The target is the biotin carboxyl carrier protein of acetyl-CoA carboxylase from Hyphomicrobiales.

Target sequence: PCLSRPGRRSRGDGPRSRPGPGAAPERGKTHPGAVPSPMVGTAYLRPSPEAKAFVEVGSRVEVGDKLLLIEAMKTFNEIVAPRAGTVAAIFVEDGQPVEYGEALIVIE

Starting minibinder: GDEYEYYRRYLTFLMRFLRKVLKRANSKDPEDKDDRKEIIKSLKNELKILKKLDISDFSDDLRALIKEAIEYIEEVIKILESAQ

Structure prediction before any mutation:
Amino acid sequence: PCLSRPGRRSRGDGPRSRPGPGAAPERGKTHPGAVPSPMVGTAYLRPSPEAKAFVEVGSRVEVGDKLLLIEAMKTFNEIVAPRAGTVAAIFVEDGQPVEYGEALIVIE
Amino acid sequence: GDEYEYYRRYLTFLMRFLRKVLKRANSKDPEDKDDRKEIIKSLKNELKILKKLDISDFSDDLRALIKEAIEYIEEVIKILESAQ
């Protein structure tokens, strides 16, 4: 007699927030690779609504490469990479308000 | 319309951030003070931009909102500078 199927994994659907690959760093300023916002404003990941984003998770960047824009009072401020590395996480979406010091992107 | 909502959303968010800044300024935690000078610099720059806005075509309500924001930012800067 054949016994034996191992039990099966859960089929539970967890709460549906953003699907993320489980490696994304937690949002906050404690991550050593976090790039914080230098100002209060509205974040945009691309130069226009139909353009490609400046970067994606997995993008390689060099110092000075454009990461995103922060818009305040009709003025766009470029946020550039402060160090070379790979984009490990992006915490903001187009049109999302951000505070001074809020982590925007992680570069590792 | 849309212009009022644009500034209202931005300024409301800024004022909420400023309340957090004032809360930290009253804190006894030494680590809460390490970015105060940078925050003052950022606020002074934003204040300069707000004061230079051409508001001649704005509605009365929007002009009042902007003037209120300017006064609040000025007050916060004074508080932060006096606490140094």

All the structures and effects described here come from computational prediction rather than measurement.

The first variant, K20E, is predicted to be very harmful. In the parent sequence, K20 on the binder's first helix lies against target E99 and forms a salt bridge with it. Glutamate puts a negative charge beside another negative charge, so attraction probably gives way to repulsion. The variant has no reliable modelled pose, which leaves its own contacts unknown.

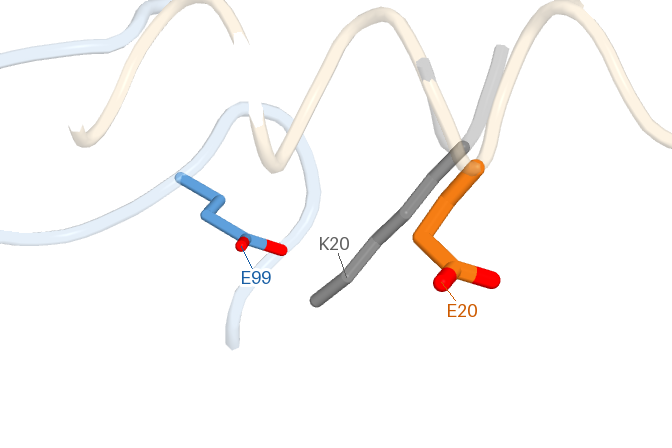
K20E near target E99, overlaid on the parent's pose, with the old side chain gray, the new one orange and target residues blue. These views use one predicted model apiece and draw its polar contacts as dashes; the text follows the consensus of the predictions, so the two can differ.

Y10G/F17Y is predicted to impair binding. Both positions are on the first helix, where Y10 covers target V40, A72 and M73, and F17 meets target V40, E99 and Y100. Glycine removes an entire ring and tends to destabilize helices, whereas tyrosine only adds a hydroxyl. That makes Y10G the likelier cause, but the substitutions come together and the complex cannot be modelled with confidence.

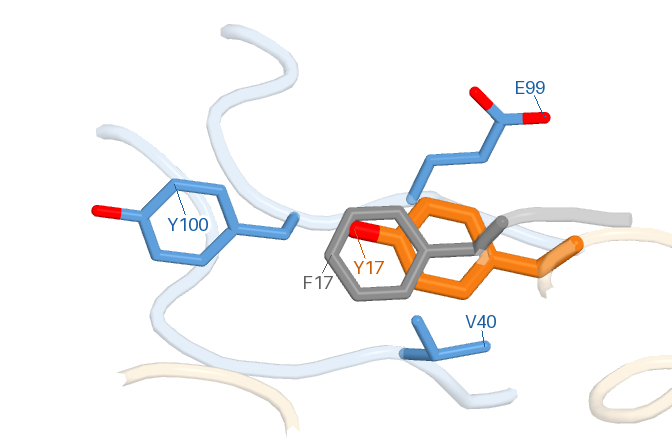
The F17Y substitution with target V40, E99 and Y100.

F17H on its own gives a predicted loss. Histidine keeps a flat ring, but a smaller and more polar one, which may be a poor replacement for phenylalanine against the nonpolar surfaces of target V40 and Y100. Its actual placement is uncertain.

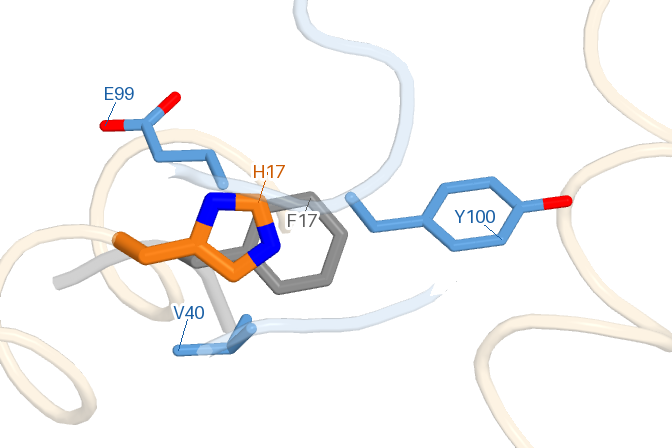
F17H alongside target V40, E99 and Y100.

On the second helix, E46Y is predicted to be harmful. The parent's glutamate rests against target M73. An aromatic ring might seem a good partner for methionine, but it is also bulkier and gives up the carboxylate's hydrogen bonding options. No dependable pose emerges to show whether either matters.

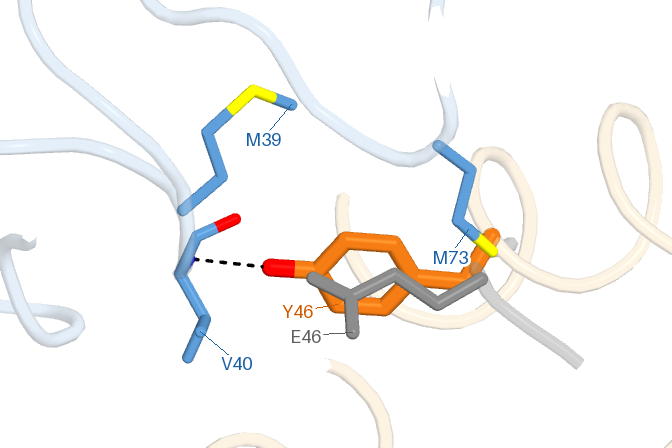
E46Y with target M39, V40 and M73.

The double substitution L14I/F17I is predicted to weaken binding. Binder L14 and F17 both touch target V40, and F17 also reaches target E99 and Y100. Isoleucine keeps both sites hydrophobic, but it branches close to the backbone and lacks the reach of phenylalanine. Poorer shape matching is plausible, though the pose is unresolved and neither change can be singled out.

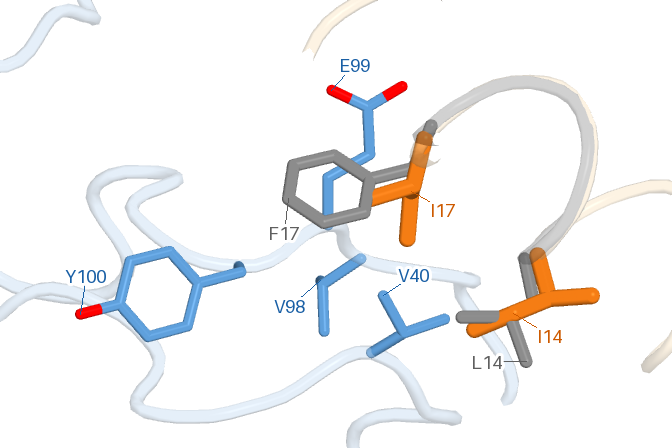
L14I/F17I overlaid on the parent's pose, with target V40, V98, E99 and Y100.

L50A brings a large predicted gain. Alanine still touches target M73 from the second helix, as leucine does, and the contact changes appear further along that helix. Binder E46 leaves target M73, settles against target M39 and hydrogen bonds to the backbone of target V40. Binder S42 gains a hydrogen bond to the backbone of target P38. The smaller side chain apparently lets the helix seat better against this loop. The L50A variant becomes the parent sequence.

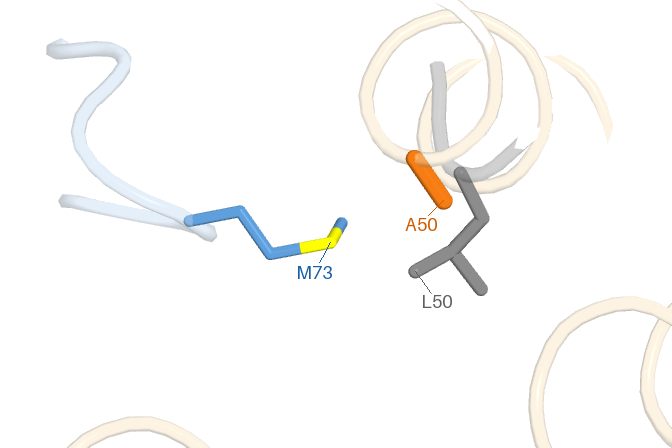
L50A next to target M73.

I49N is predicted to impair binding severely. In the current parent, I49 on the second helix packs against target M73 and T75, while asparagine only grazes them. The first helix suffers too: binder Y6 loses its hydrogen bond to target E71 and its packing on target M73, and binder K20 no longer lies against target E99. A polar amide seems unable to stand in for the hydrophobic support that isoleucine provides.

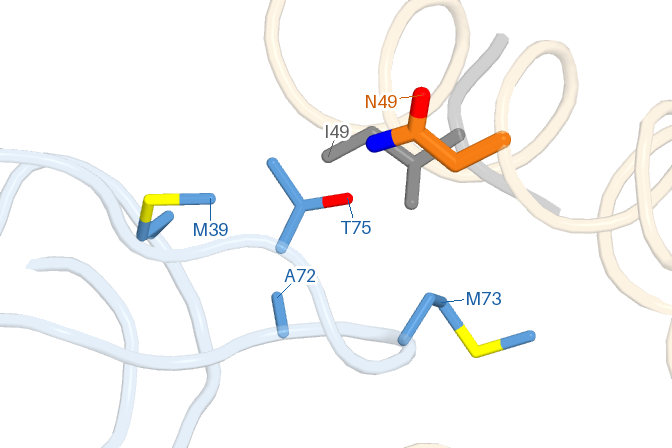
I49N with target M39, A72, M73 and T75.

For F13I/E46A, the prediction is a large loss. F13 on the first helix spans target V40, P97, V98 and E99, but isoleucine reaches only the first two. Alanine at binder position 46 gives up the packing on target M39 and V40 and the hydrogen bond to the V40 backbone, leaving just a faint touch on target M73. Binder F17 and K20 also lose their packing against target E99. Both helices shed contacts, and the effect cannot be divided between the substitutions.

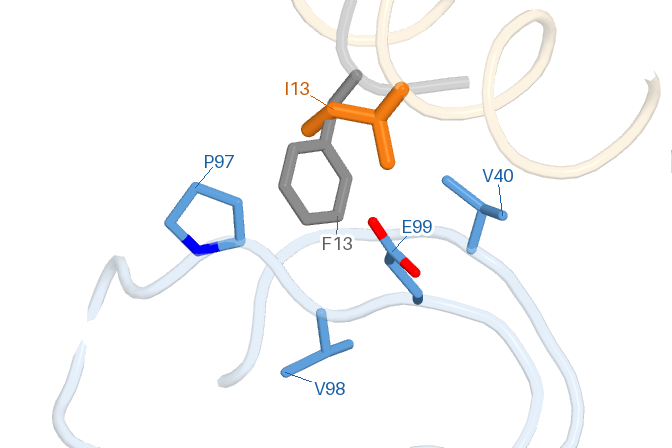
The F13I substitution with target V40, P97, V98 and E99.

F13L alone is predicted to be harmful. Like isoleucine, leucine keeps target V40 and P97 but falls short of V98 and E99. Binder F17 and K20 again stop packing on target E99, and binder E46 stops packing on target V40. With only one residue changed, this suggests that hydrophobicity is not enough at position 13 and that the breadth of the ring matters.

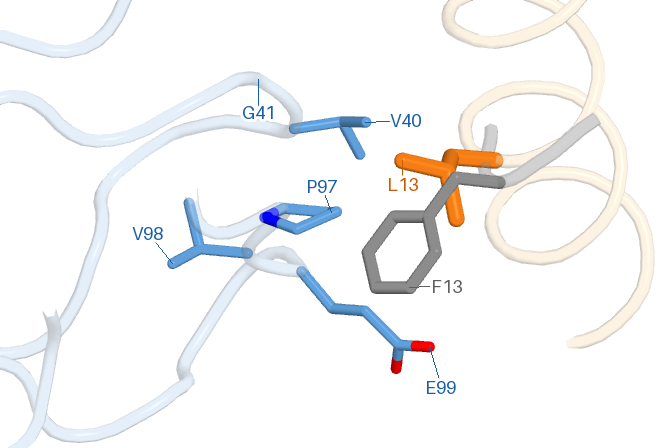
F13L among target V40, G41, P97, V98 and E99.

F13M/A50Y is predicted to be strongly harmful. Despite its length, methionine also contacts only target V40 and P97. Tyrosine at binder position 50 still touches target M73, but binder E46 loses both its packing and its hydrogen bond at target V40, and binder K20 loses its packing on target E99. The added bulk may undo the seating that alanine allows, although the missing F13 ring could contribute as well.

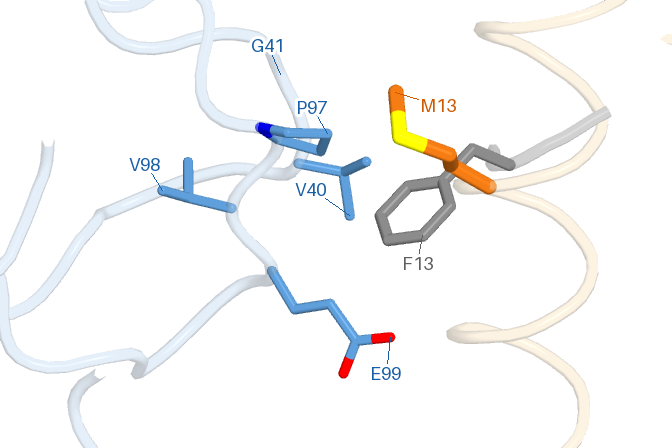
The F13M substitution with target V40, G41, P97, V98 and E99.

With I39W, predicted binding falls sharply. This second-helix position packs against target Y100 with either side chain. The losses are on the first helix, where F13 parts from target V98, and F17 and K20 no longer pack on target E99. The large indole probably needs more room than the site offers and displaces its neighbors.

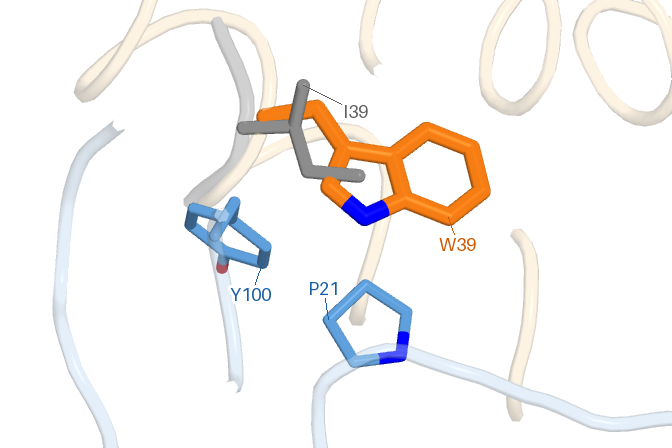
I39W with target P21 and Y100, the old binder overlaid on the new pose.

I39L is predicted to improve binding. Leucine keeps the packing against target Y100, and the binder's backbone at this position now hydrogen bonds to that tyrosine. Binder K20 gives up its packing on target E99, at no net predicted cost. Leucine is the same size as isoleucine but branches further out, which may let the tyrosine approach the helix more favorably. I39L joins L50A in the parent sequence.

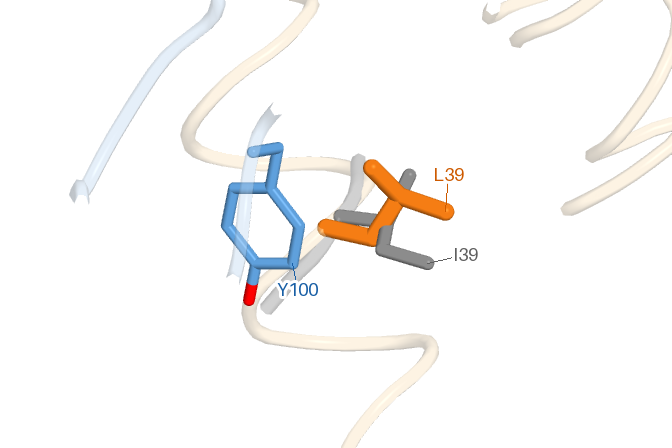
I39L beside target Y100.

F17N produces a large predicted loss. Asparagine still touches target V40 and E99, and it hydrogen bonds to E99 and to the backbone of target Y100. Further hydrogen bonds form from binder Y6 to the target M73 backbone and from the binder D35 backbone to target Y100. However, the ring's packing on Y100 disappears, and binder Y10, S42 and E46 lose their packing on target G41, Y100 and M39, respectively. The extra hydrogen bonds apparently cannot make up for the lost nonpolar contact.

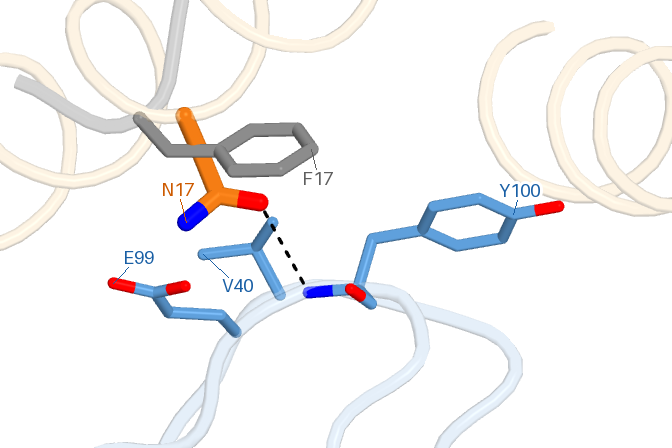
F17N with target V40, E99 and Y100.

Y10F/N45Y is predicted to be helpful. F10 covers the same target residues as the tyrosine it replaces: V40, G41, A72 and M73. On the second helix, N45 hardly reaches target M39, whereas Y45 packs against target M39 and N77 and hydrogen bonds to N77. The start of the first helix engages more too, with binder E3 forming a salt bridge to target K74, Y7 packing on that lysine, and Y6 hydrogen bonding to the target M73 backbone. Y45 adds the more visible contacts, but dropping a hydroxyl at the largely nonpolar position 10 site may also help. Both substitutions are carried into the parent sequence.

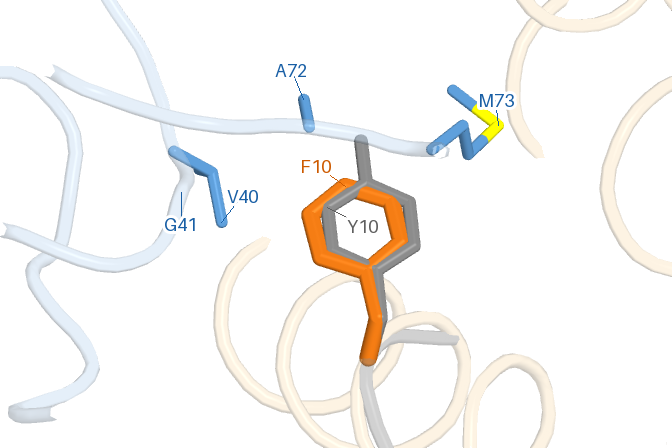
The Y10F substitution with target V40, G41, A72 and M73, the old binder overlaid on the new pose.

F10Y/I49V is predicted to be very harmful. The restored tyrosine has the same packing partners as F10. Valine, one carbon smaller than isoleucine, keeps target M73 but loses target T75, and binder E46 comes away from target M39. The shortened reach echoes I49N, yet the returning hydroxyl may share responsibility, so this variant does not isolate either position.

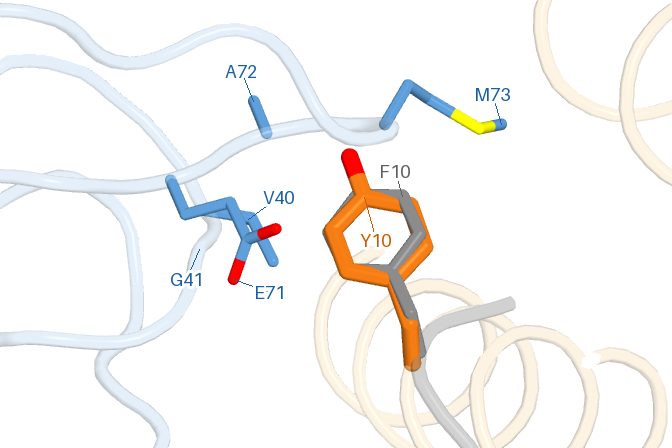
The F10Y substitution with target V40, G41, E71, A72 and M73.

F17Y, now tested alone, is predicted to be harmless, with no clear gain. Tyrosine preserves the contacts with target V40, E99 and Y100, although binder Y7 loses its packing on target K74. The site seems to accept a hydroxyl as long as the six-membered ring stays. This supports Y10G as the problem in the earlier pair, with the caveat that the background has since changed. The parent sequence keeps F17.

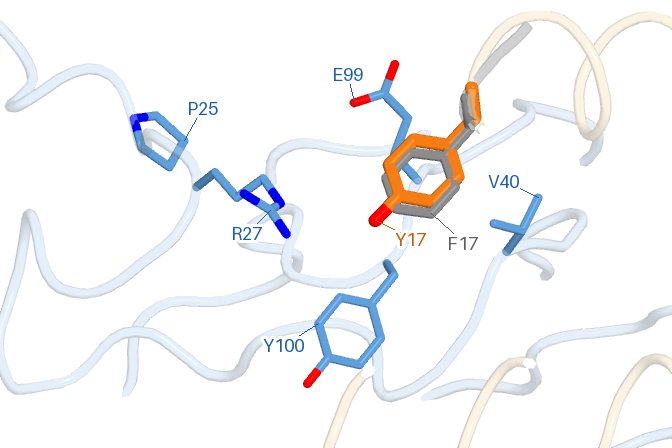
F17Y with target P25, R27, V40, E99 and Y100.

A50R is predicted to impair binding greatly. Alanine sits against target M73, and arginine brings a long, charged side chain to that nonpolar spot. No trustworthy pose is obtained, so crowding is only an inference, but it agrees with the results for leucine and for the tyrosine-containing pair.

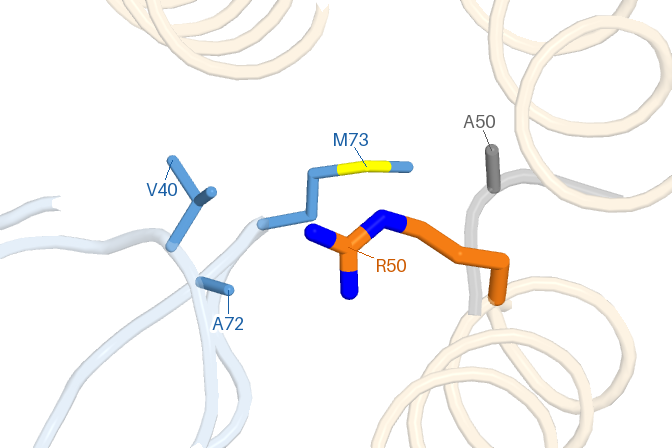
A50R near target V40, A72 and M73.

The best design overall is Y10F/I39L/N45Y/L50A, which has a confidently modelled interface and a large predicted gain over the start.

Final sequence: GDEYEYYRRFLTFLMRFLRKVLKRANSKDPEDKDDRKELIKSLKYELKIAKKLDISDFSDDLRALIKEAIEYIEEVIKILESAQ

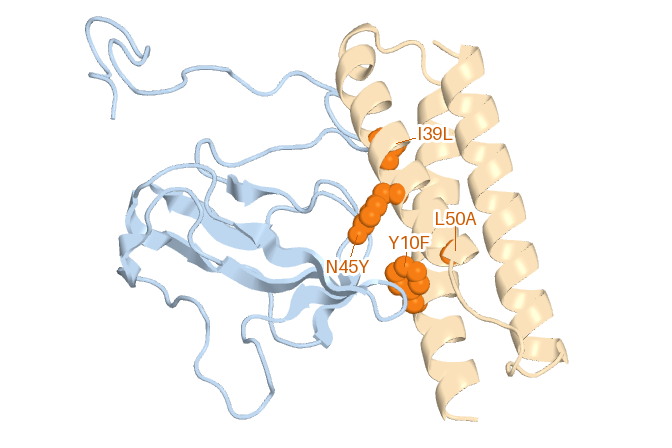
The final complex, with the target pale blue, the binder pale orange and the side chains that differ from the start as orange spheres.

Against this target, the predictions favor two helices covering the nonpolar surface around target V40 and M73 and extending to target P97 through Y100. The first helix does best with aromatic rings: phenylalanine or tyrosine at binder position 10, with phenylalanine in the best design, phenylalanine at 13, and phenylalanine or tyrosine at 17. Binder L14 adds packing on target V40, and Y6 and Y7 cover the region around target M73 and K74. Complementary charges flank this core, with binder K20 facing target E99 and binder E3 facing target K74, though only the first pair is tested by substitution.

On the second helix, the predictions favor closely matched sizes: leucine at 39 against target Y100, isoleucine at 49 across target M73 and T75, and a small alanine at 50. That arrangement has binder S42 and E46 hydrogen bonding to the target backbone at P38 and V40. Binder Y45 extends the interface to target M39 and N77, with its predicted benefit seen only alongside F10.

The changes to avoid, on these predictions, are a negative charge at binder position 20, bulky residues at 50, tryptophan at 39, tyrosine at 46, aliphatic replacements for the ring at 13, and smaller polar residues at 17 or 49, even when they offer new hydrogen bonds.